The target is a YchJ-like middle NTF2-like domain-containing protein from Gammaproteobacteria. Its binding site spans strands, loops and helical segments, and the binder is a 124-residue nanobody (VHH).

Target sequence: MTDSPCPCGSAKPLDQCCGLYLSGKTYPKTAESLMRSRYSAYVLGNLPYLRLTWHPDTRPELDMDDLNTQWTRLEIVRSKQGLKRSVVEFRAWFQDGDMERALHEISLFKLYKKRWVYVEPLAEWP

Starting nanobody: QVQLQESGGGLVQAGGSLRLSCAASGRDASLSIMGWFRQAPGKEREFVAAVNRDGVLPYYADSVKGRFTISRDNAKNTVFLQMNSLKPEDTAVYYCAGMFSEVISRRPRNYAYWGKGTQVTVSS

Computed backbone of the complex, before any changes:
């Protein structure tokens, strides 16, 4: 279980990668690491972690029925790490029937109480 | 501030079709998620369908799956609901809704923006 590859695609075991964040042992220091850990949380159905890492002003009321997408892999396109505001562009691939398709997203992250949190998607790269 | 305006409602016989449109305007009108809810008299507002910006991840309520198709035109910030094989139980006010989120929700409370609604009436 803990020796399984991390869902985020880093090629590291889960317990040496996103598992450190998901377990609460530490928290991500960059928006990219936060984004990878949130992707892993979606794959594993870890709703508490998604809530914890979501800016409270933008956090929706989620339940497990909202997490039905069969994610298959993550591709980081680029990231811009700022002091208080960071952006990550990625493709999250998922199984759509017999086809693998990609959700292309640009995500905004901000410092909130000294931790990086997800805020919202952006329409275009800043 | 985003403003949503529905159109395309009306009266149609069972088995017929209607196409609803909803245009978003204002600052930040490029919503990440747009969708449709409906409310019949005496019932709670219920989820119908929603789709992300790319149009590649549509979600449908079980009651409309296979009959309704959601799509969007991002150049016009517009979402469409093609409703085929309409039944009398589809009669409701249909509301356009939108939110900024990475995940589609079936809960009305998660949607920040709402249209005023358009009536769809399906007669026998």
């Amino acid at each position: 279980m803990t020796d399984s590859p991390c869902p985020c695609g880093s090629a590291k075991p889960l317990d040496q990668c996103c598992g450190l964040y998901l377990s609460g042992k530490t928290y991500p220091k960059t928006a990219e690491s936060l984004m990878r850990s949130r992707y892993s949380a979606y794959v594993l159905g870890n709703l508490p972690y998604l809530r914890l890492t979501w800016h409270p002003d933008t956090r929706p009321e989620l339940d497990m029925d909202d997490l039905n997408t069969q994610w298959t892999r993550l591709e980081i396109v680029r990231s811009k790490q700022g002091l208080k505001r960071s952006v990550v562009e990625f493709r999250a691939w998922f199984q759509d029937g017999d086809m693998e398709r990609a959700l292309h997203e640009i995500s905004l992250f901000k410092l909130y109480k000294k931790r990086w949190v997800y805020v919202e998607p952006l329409a275009e790269w800043p | 501030q985003v403003q949503l305006q529905e159109s395309g409602g009306g009266l149609v016989q069972a088995g017929g079709s209607l196409r609803l449109s909803c245009a978003a305007s204002g600052r930040d009108a490029s919503l990440s998620i747009m969708g449709w809810f409906r409310q019949a008299p005496g019932k709670e507002r219920e989820f119908v369908a929603a789709v992300n910006r790319d149009g590649v991840l549509p979600y449908y309520a079980d009651s409309v799956k296979g009959r309704f198709t959601i799509s969007r035109d991002n150049a016009k910030n517009t979402v469409f609901l093609q409703m085929n094989s309409l039944k009398p139980e589809d009669t409701a006010v249909y509301y356009c809704a939108g939110m900024f989120s990475e995940v589609i929700s079936r809960r009305p409370r998660n949607y920040a923006y709402w249209g005023k609604g358009t009536q769809v009436t399906v007669s026998s």

Numbering is sequential along each chain and follows no antibody scheme. Initially, the binder's CDR2 loop meets target Phe94, Leu103 and His104, CDR3 reaches Arg38, Tyr42 and the Pro60–Asp66 stretch, and CDR1 touches Pro121. All structures and binding outcomes are computed, and none has been measured experimentally. Each step modifies the reference, meaning the best design so far, and is compared with it.

## Step 1: Four changes in CDR2 and CDR3

The predicted verdict on p.Tyr59Asn, p.Ser101Ile, p.Arg106Lys and p.Arg107Ile together is greatly reduced binding. Binder Arg107 originally forms salt bridges with target Glu61 and Asp63, which isoleucine cannot make, while the other three residues only graze the target. The variant cannot be placed reliably, and no single change can be blamed.

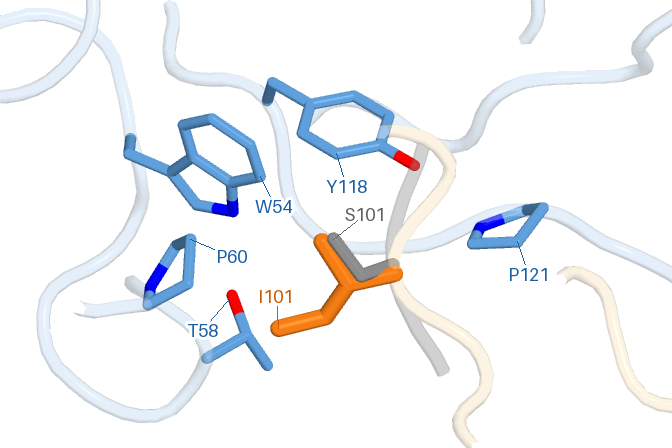
The p.Ser101Ile change near target Trp54, Pro60, Tyr118 and Pro121, with the old side chain gray, the new one orange and target residues blue. These views use one predicted model apiece and draw its polar contacts as dashes; some don't hold up in repeat predictions, and the text doesn't count them.

## Step 2: Positions 53, 99, 104 and 108

Together, p.Arg53Trp, p.Met99Gly, p.Ile104Val and p.Pro108Glu are predicted to make the binder stick far less tightly. In the reference, binder Arg53 rests on target Ala123, Met99 and Ile104 brush target Pro60 and Asp66, and Pro108 has no stable contact. No dependable binding mode emerges. Adding a glycine and removing a proline may make CDR3 too flexible.

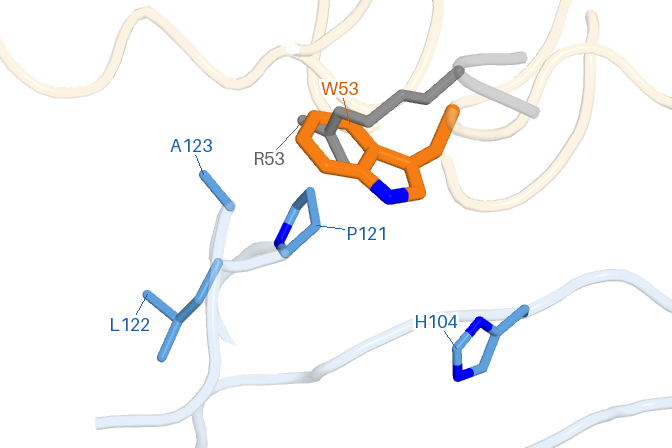
The p.Arg53Trp change beside target His104, Pro121, Leu122 and Ala123.

## Step 3: Alanine at position 31

Engineered into the reference, p.Leu31Ala tightens predicted binding and is carried forward. This CDR1 leucine has no lasting contact, whereas alanine packs against target Leu122 and Ala123. Binder Arg53 trades packing on Ala123 for a hydrogen bond to its backbone and also meets target Glu105. Binder Val56 gains target Leu103, while Ser32 leaves target Pro121. The smaller side chain probably lets CDR1 settle closer to this target loop.

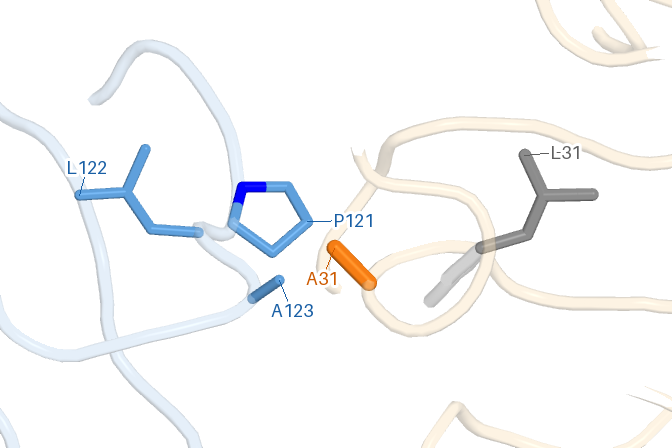
The p.Leu31Ala change near target Pro121, Leu122 and Ala123, with the old binder laid onto the new pose.

## Step 4: Tryptophan at position 53

Following p.Arg53Trp alone, the modelled complex shows impaired binding. The CDR2 tryptophan keeps the hydrogen bond to the target His104 backbone and the contact with Glu105, but loses the bond to Ala123. Binder Glu102 now lies close to the similarly charged target Glu105, so both the lost bond and repulsion may contribute.

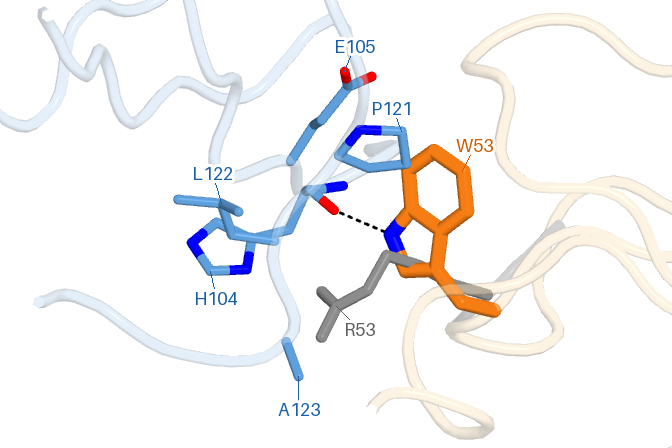
The p.Arg53Trp change among target His104, Glu105, Pro121, Leu122 and Ala123.

## Step 5: Serine at position 57

With p.Leu57Ser, predicted affinity falls sharply. Leu57 in the binder's CDR2 lies against target Thr69, Phe94 and Leu103, a largely hydrophobic patch. Serine is probably too small and polar to cover it, and the variant finds no convincing position on the target.

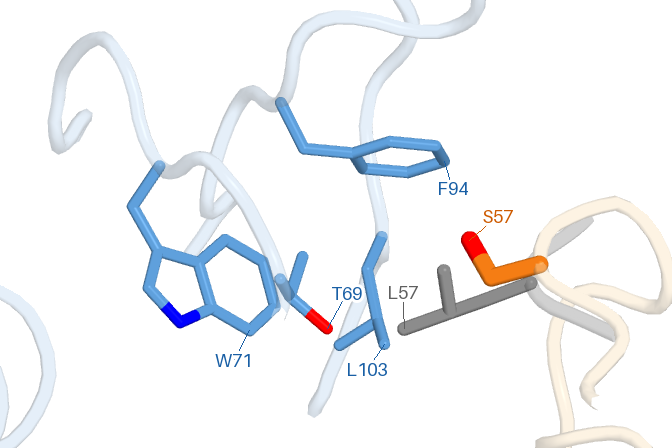
The p.Leu57Ser variant laid onto the earlier pose, near target Thr69, Trp71, Phe94 and Leu103.

## Step 6: Glycine at position 31

Carrying p.Ala31Gly, the binder is expected to bind much worse than the reference. Alanine's packing against target Leu122 and Ala123 gives way to a faint touch on Pro121. Binder Arg53 also loses target Glu105, although Tyr59 gains packing against target Asn68. A methyl group seems to suit this position, with leucine too bulky and glycine offering too little surface.

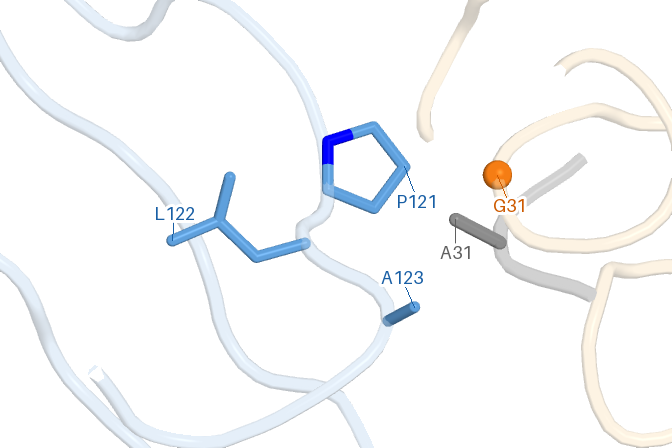
The p.Ala31Gly change beside target Pro121, Leu122 and Ala123.

## Step 7: Valine at position 54

The computed verdict on p.Asp54Val is severely reduced binding. Binder Asp54, in CDR2, hydrogen-bonds to the backbone of His104 in a target strand. Valine's nonpolar side chain cannot form such a bond, which may explain why no reliable complex is obtained.

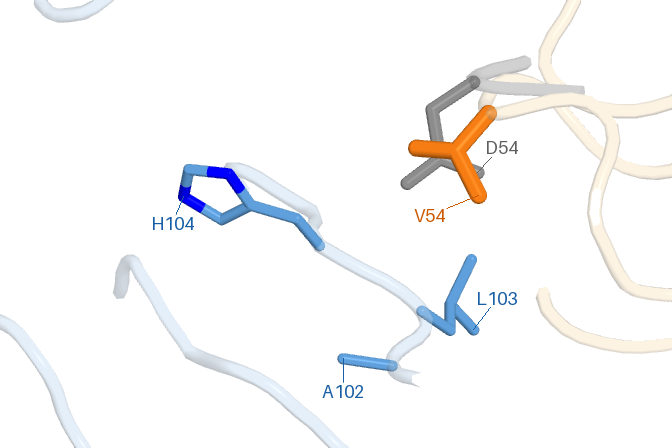
The p.Asp54Val change next to target Ala102, Leu103 and His104.

## Step 8: Positions 53, 58, 59 and 112

In combination, p.Arg53Trp, p.Pro58Thr, p.Tyr59Lys and p.Ala112Lys are predicted to make the binder stick more tightly, and all four enter the reference. Binder Trp53 gives up arginine's bond to target Ala123 but keeps the one to His104, and spreads over Leu103, Glu105 and Pro121. Binder Lys59 bonds to the target Asp66 backbone, replacing tyrosine's hydrogen bonds to Asn68 and Thr69. Binder Thr58 and Lys112 make no persistent contact.

Elsewhere, binder Asn52 and Val56 leave target Leu103, and Glu102 loses its backbone bond to target Tyr118 while meeting the like-charged Glu105. Because tryptophan alone is unfavorable in step 4, its broader packing here appears to depend on the accompanying changes, whose separate roles are unresolved.

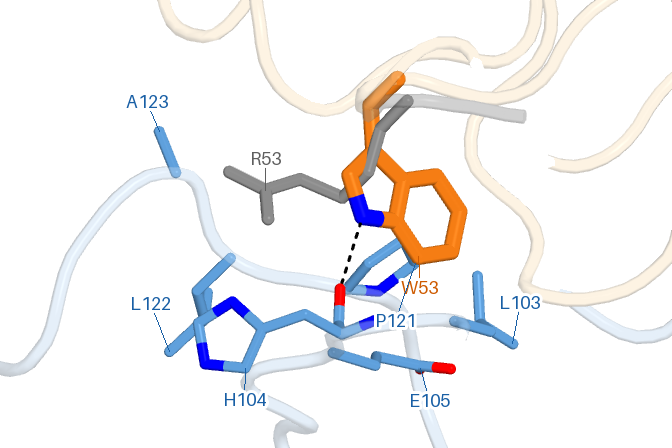
The p.Arg53Trp change with target Leu103, His104, Glu105 and Pro121 through Ala123.

## Step 9: Tyrosine at position 57

Introduced into the reference, p.Leu57Tyr greatly loosens predicted binding. Leucine here touches target Phe94, and tyrosine adds Trp71, Leu103 and a hydrogen bond to Thr69. However, among other shifts, binder Ala31 loses target Leu122 and Ala123, and Trp53 exchanges target Leu103 for Ala123. The larger ring may win local contacts by displacing the rest of the binder.

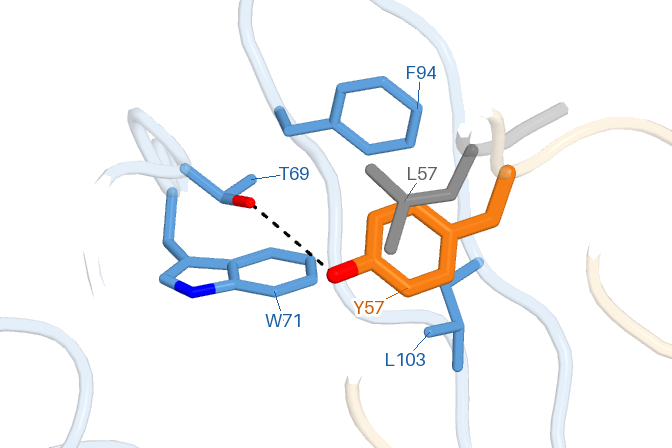
The p.Leu57Tyr change among target Thr69, Trp71, Phe94 and Leu103.

## Step 10: Glutamine at position 103

Following p.Val103Gln, the modelled complex shows essentially unchanged binding, and valine is retained. This CDR3 position keeps target Tyr42 and Leu62, exchanges Trp54 for Leu67, and bonds to the Asp66 backbone instead of packing against that residue. Binder Lys59 gains hydrogen bonds to target Asn68 and Thr69, while Ala31 loses target Leu122. Gains and losses apparently balance.

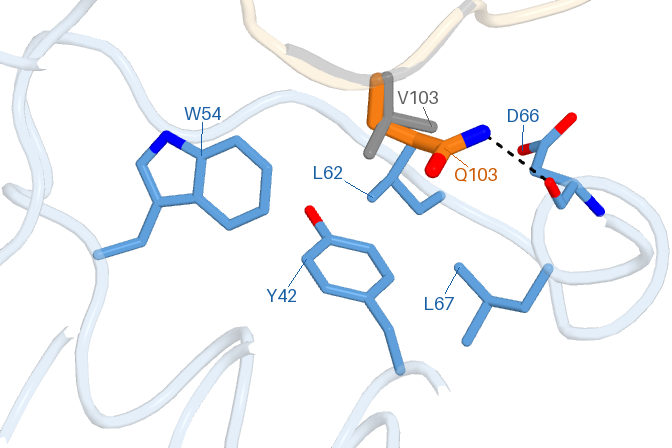
The p.Val103Gln change with target Tyr42, Trp54, Leu62, Asp66 and Leu67.

## Step 11: Positions 53, 59, 107 and 110

With p.Trp53Tyr, p.Lys59Arg, p.Arg107Asn and p.Asn110Gln, computed affinity drops steeply. Binder Tyr53 holds none of tryptophan's contacts, Arg59 lacks the bond to target Asp66, and Asn107 forfeits the salt bridges to target Glu61 and Asp63. Only Gln110 preserves its predecessor's contacts, with target Pro60 and Glu61. Weakening CDR2 and CDR3 at once plausibly accounts for the decline.

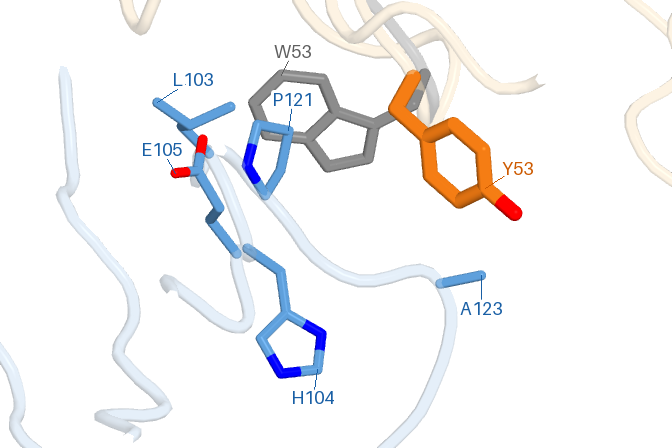
The p.Trp53Tyr change near target Leu103, His104, Glu105, Pro121 and Ala123.

## Step 12: Positions 28, 54, 56 and 103

Carrying p.Asp28Glu, p.Asp54Ser, p.Val56Gln and p.Val103Pro, the binder is predicted to bind far worse than the reference. Binder Asp28 is peripheral, but Asp54 bonds to target His104, Val56 covers target Phe94 and Arg101, and Val103 sits among target Tyr42, Trp54, Leu62 and Asp66. Proline might also distort CDR3, though the variant's placement is too uncertain to show which contacts fail.

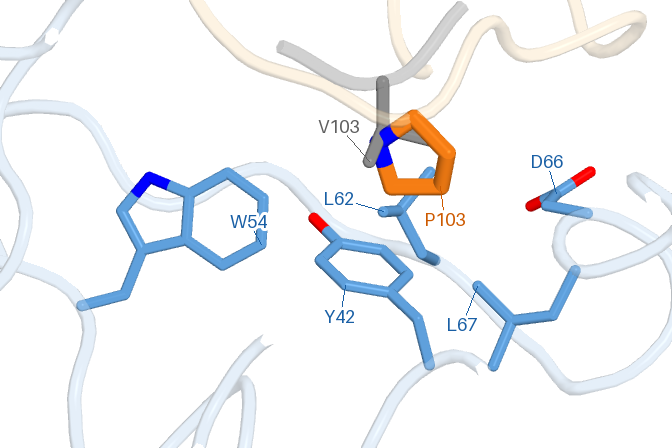
The p.Val103Pro change beside target Tyr42, Trp54, Leu62, Asp66 and Leu67.

## Step 13: Glycine at position 54

For p.Asp54Gly, the predicted verdict is much weaker binding. The hydrogen bond to target His104 disappears, binder Ala31 leaves target Leu122 and Ala123, and Trp53 leaves target Leu103. New contacts with target Pro121 and Tyr118 do not compensate. Together with the valine result, this suggests that aspartate's polar bond helps position the neighboring loops.

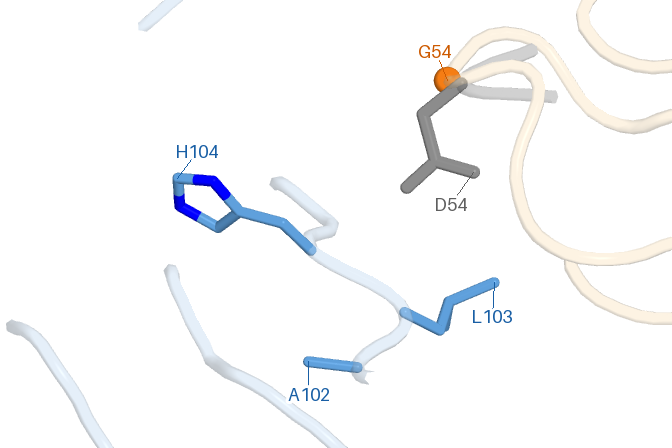
The p.Asp54Gly change alongside target Ala102, Leu103 and His104.

## Step 14: Positions 30, 101, 102 and 109

Put simply, p.Ser30Asp, p.Ser101Thr, p.Glu102Val and p.Arg109Asn make the modelled binder stick far less tightly. Binder Val102 still touches target Trp54, Glu105 and Tyr118, but lacks glutamate's salt bridge to Arg38 and hydrogen bond to Tyr42. Binder Asn109 likewise loses a salt bridge to target Glu61, and Asp30 remains marginal. The lost polar interactions probably outweigh Thr101's closer packing against target Trp54 and Pro60.

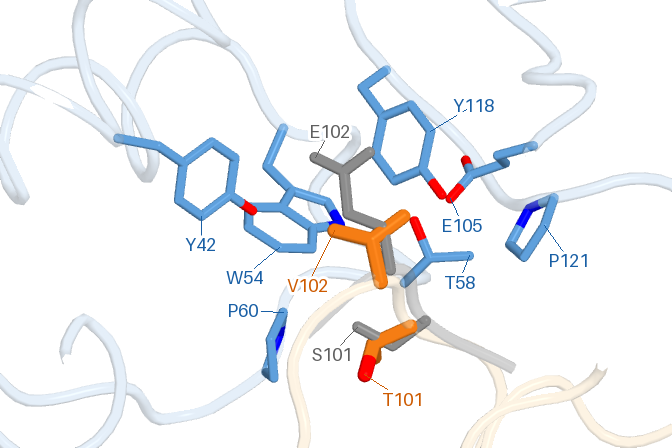
The p.Glu102Val and p.Ser101Thr changes among target Tyr42, Trp54, Pro60, Glu105 and Tyr118.

## Step 15: Alanine at position 32

Engineered into the reference, p.Ser32Ala tightens predicted binding and is kept. Neither serine nor alanine at this CDR1 position contacts the target consistently, so the contacts do not explain the gain. An effect on loop conformation is possible.

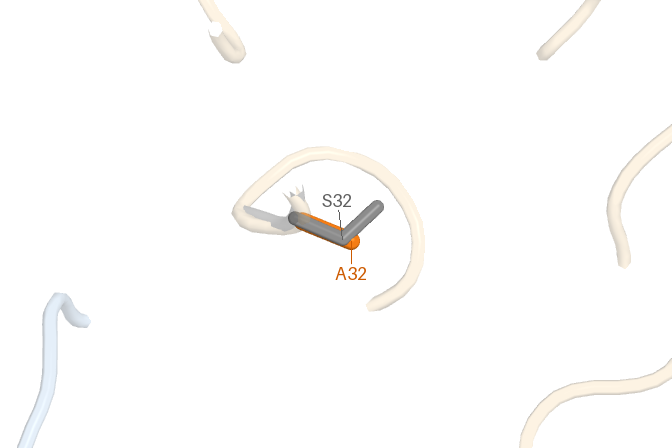
The p.Ser32Ala change, with no target residue close enough to be drawn.

## Step 16: Alanine at position 56

Following p.Val56Ala, the complex shows about the same computed binding, and the reference keeps valine. Both side chains rest against target Phe94, suggesting that a small nonpolar group suffices at this CDR2 position.

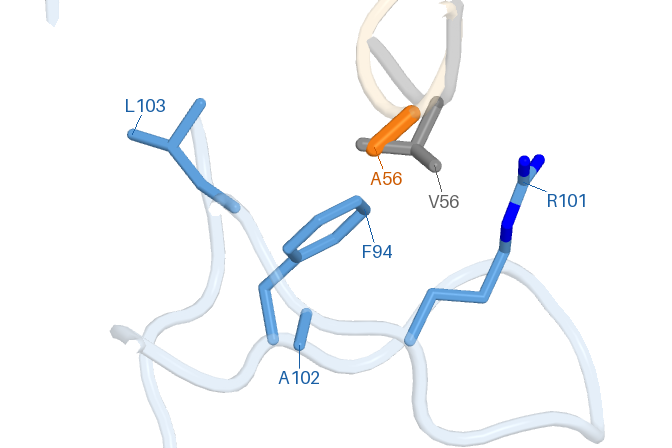
The p.Val56Ala change near target Phe94, Arg101, Ala102 and Leu103.

## Step 17: Histidine at position 104

With p.Ile104His, expected affinity falls by a wide margin. Both residues merely skim target Asp66. Binder Glu102 loses packing against target Glu105, while CDR2 gains contacts with target Asn68, Arg101 and Leu103. These shifts do not account for the decline, and isoleucine may instead support the shape of CDR3.

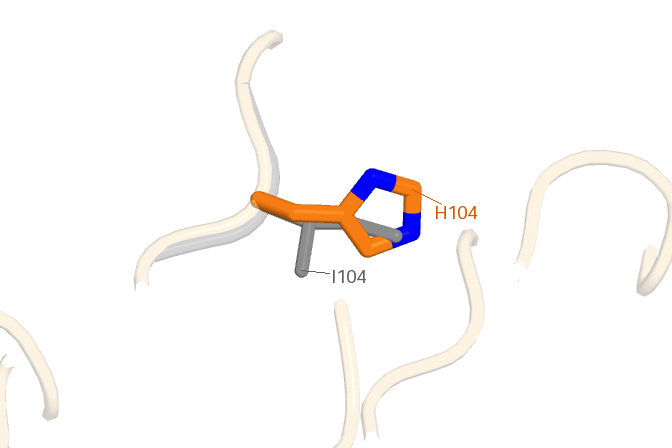
The p.Ile104His change, with no target residue near enough to appear.

## Step 18: Positions 28, 54, 57 and 104

Carrying p.Asp28Tyr, p.Asp54Ser, p.Leu57Tyr and p.Ile104Phe, the binder is predicted to bind much worse than the reference. Binder Ser54 loses the bond to target His104, while Tyr57 adds target Thr69 and Trp71 to leucine's contacts. Positions 28 and 104 stay at the fringe. Binder Trp53 and Val56 lose target Leu103 and Phe94, respectively. The pattern resembles steps 9 and 13, although the individual effects cannot be separated.

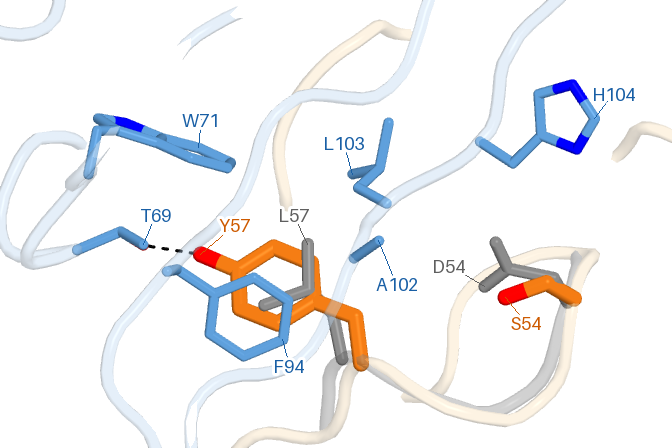
The p.Leu57Tyr and p.Asp54Ser changes with target Thr69, Trp71, Phe94, Leu103 and His104.

## The final design and the target's preferences

The best design is that of step 15, which carries p.Leu31Ala, p.Ser32Ala, p.Arg53Trp, p.Pro58Thr, p.Tyr59Lys and p.Ala112Lys. Its interface is modelled with confidence, and its predicted binding is far better than that of the starting nanobody.

Final sequence: QVQLQESGGGLVQAGGSLRLSCAASGRDASAAIMGWFRQAPGKEREFVAAVNWDGVLTKYADSVKGRFTISRDNAKNTVFLQMNSLKPEDTAVYYCAGMFSEVISRRPRNYKYWGKGTQVTVSS

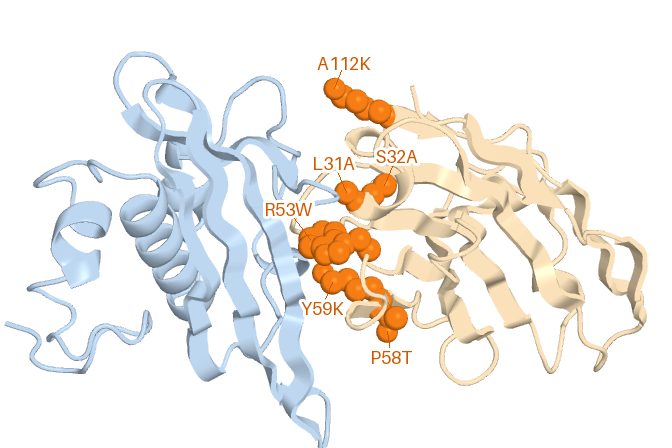
The whole final complex, with the target pale blue, the binder pale orange and side chains that differ from the start as orange spheres.

In CDR1, the predictions favor alanine at position 31, against target Leu122 and Ala123, and alanine at 32 for reasons that remain unclear. In CDR2, they favor aspartate at 54 for the target His104 backbone and a medium aliphatic leucine at 57 for target Phe94 and Leu103. Tryptophan at 53 covers target Leu103, Glu105 and Pro121, but is favored only in the combination with binder Thr58, Lys59 and Lys112. Position 56 accepts valine or alanine.

In CDR3, the favored designs match the target's charges, with binder Glu102 facing target Arg38 and Tyr42, and binder Arg107 facing target Glu61 and Asp63, although neither position is tested alone. Binder Asn110 holds the target Glu61 backbone, and position 103 tolerates valine or glutamine.

The predictions argue against leucine or glycine at 31, valine or glycine at 54, serine or tyrosine at 57, histidine at 104, and combinations that remove the CDR3 salt bridges. They favor side chains sized to keep all three loops seated over those that add contacts in one place at the expense of another.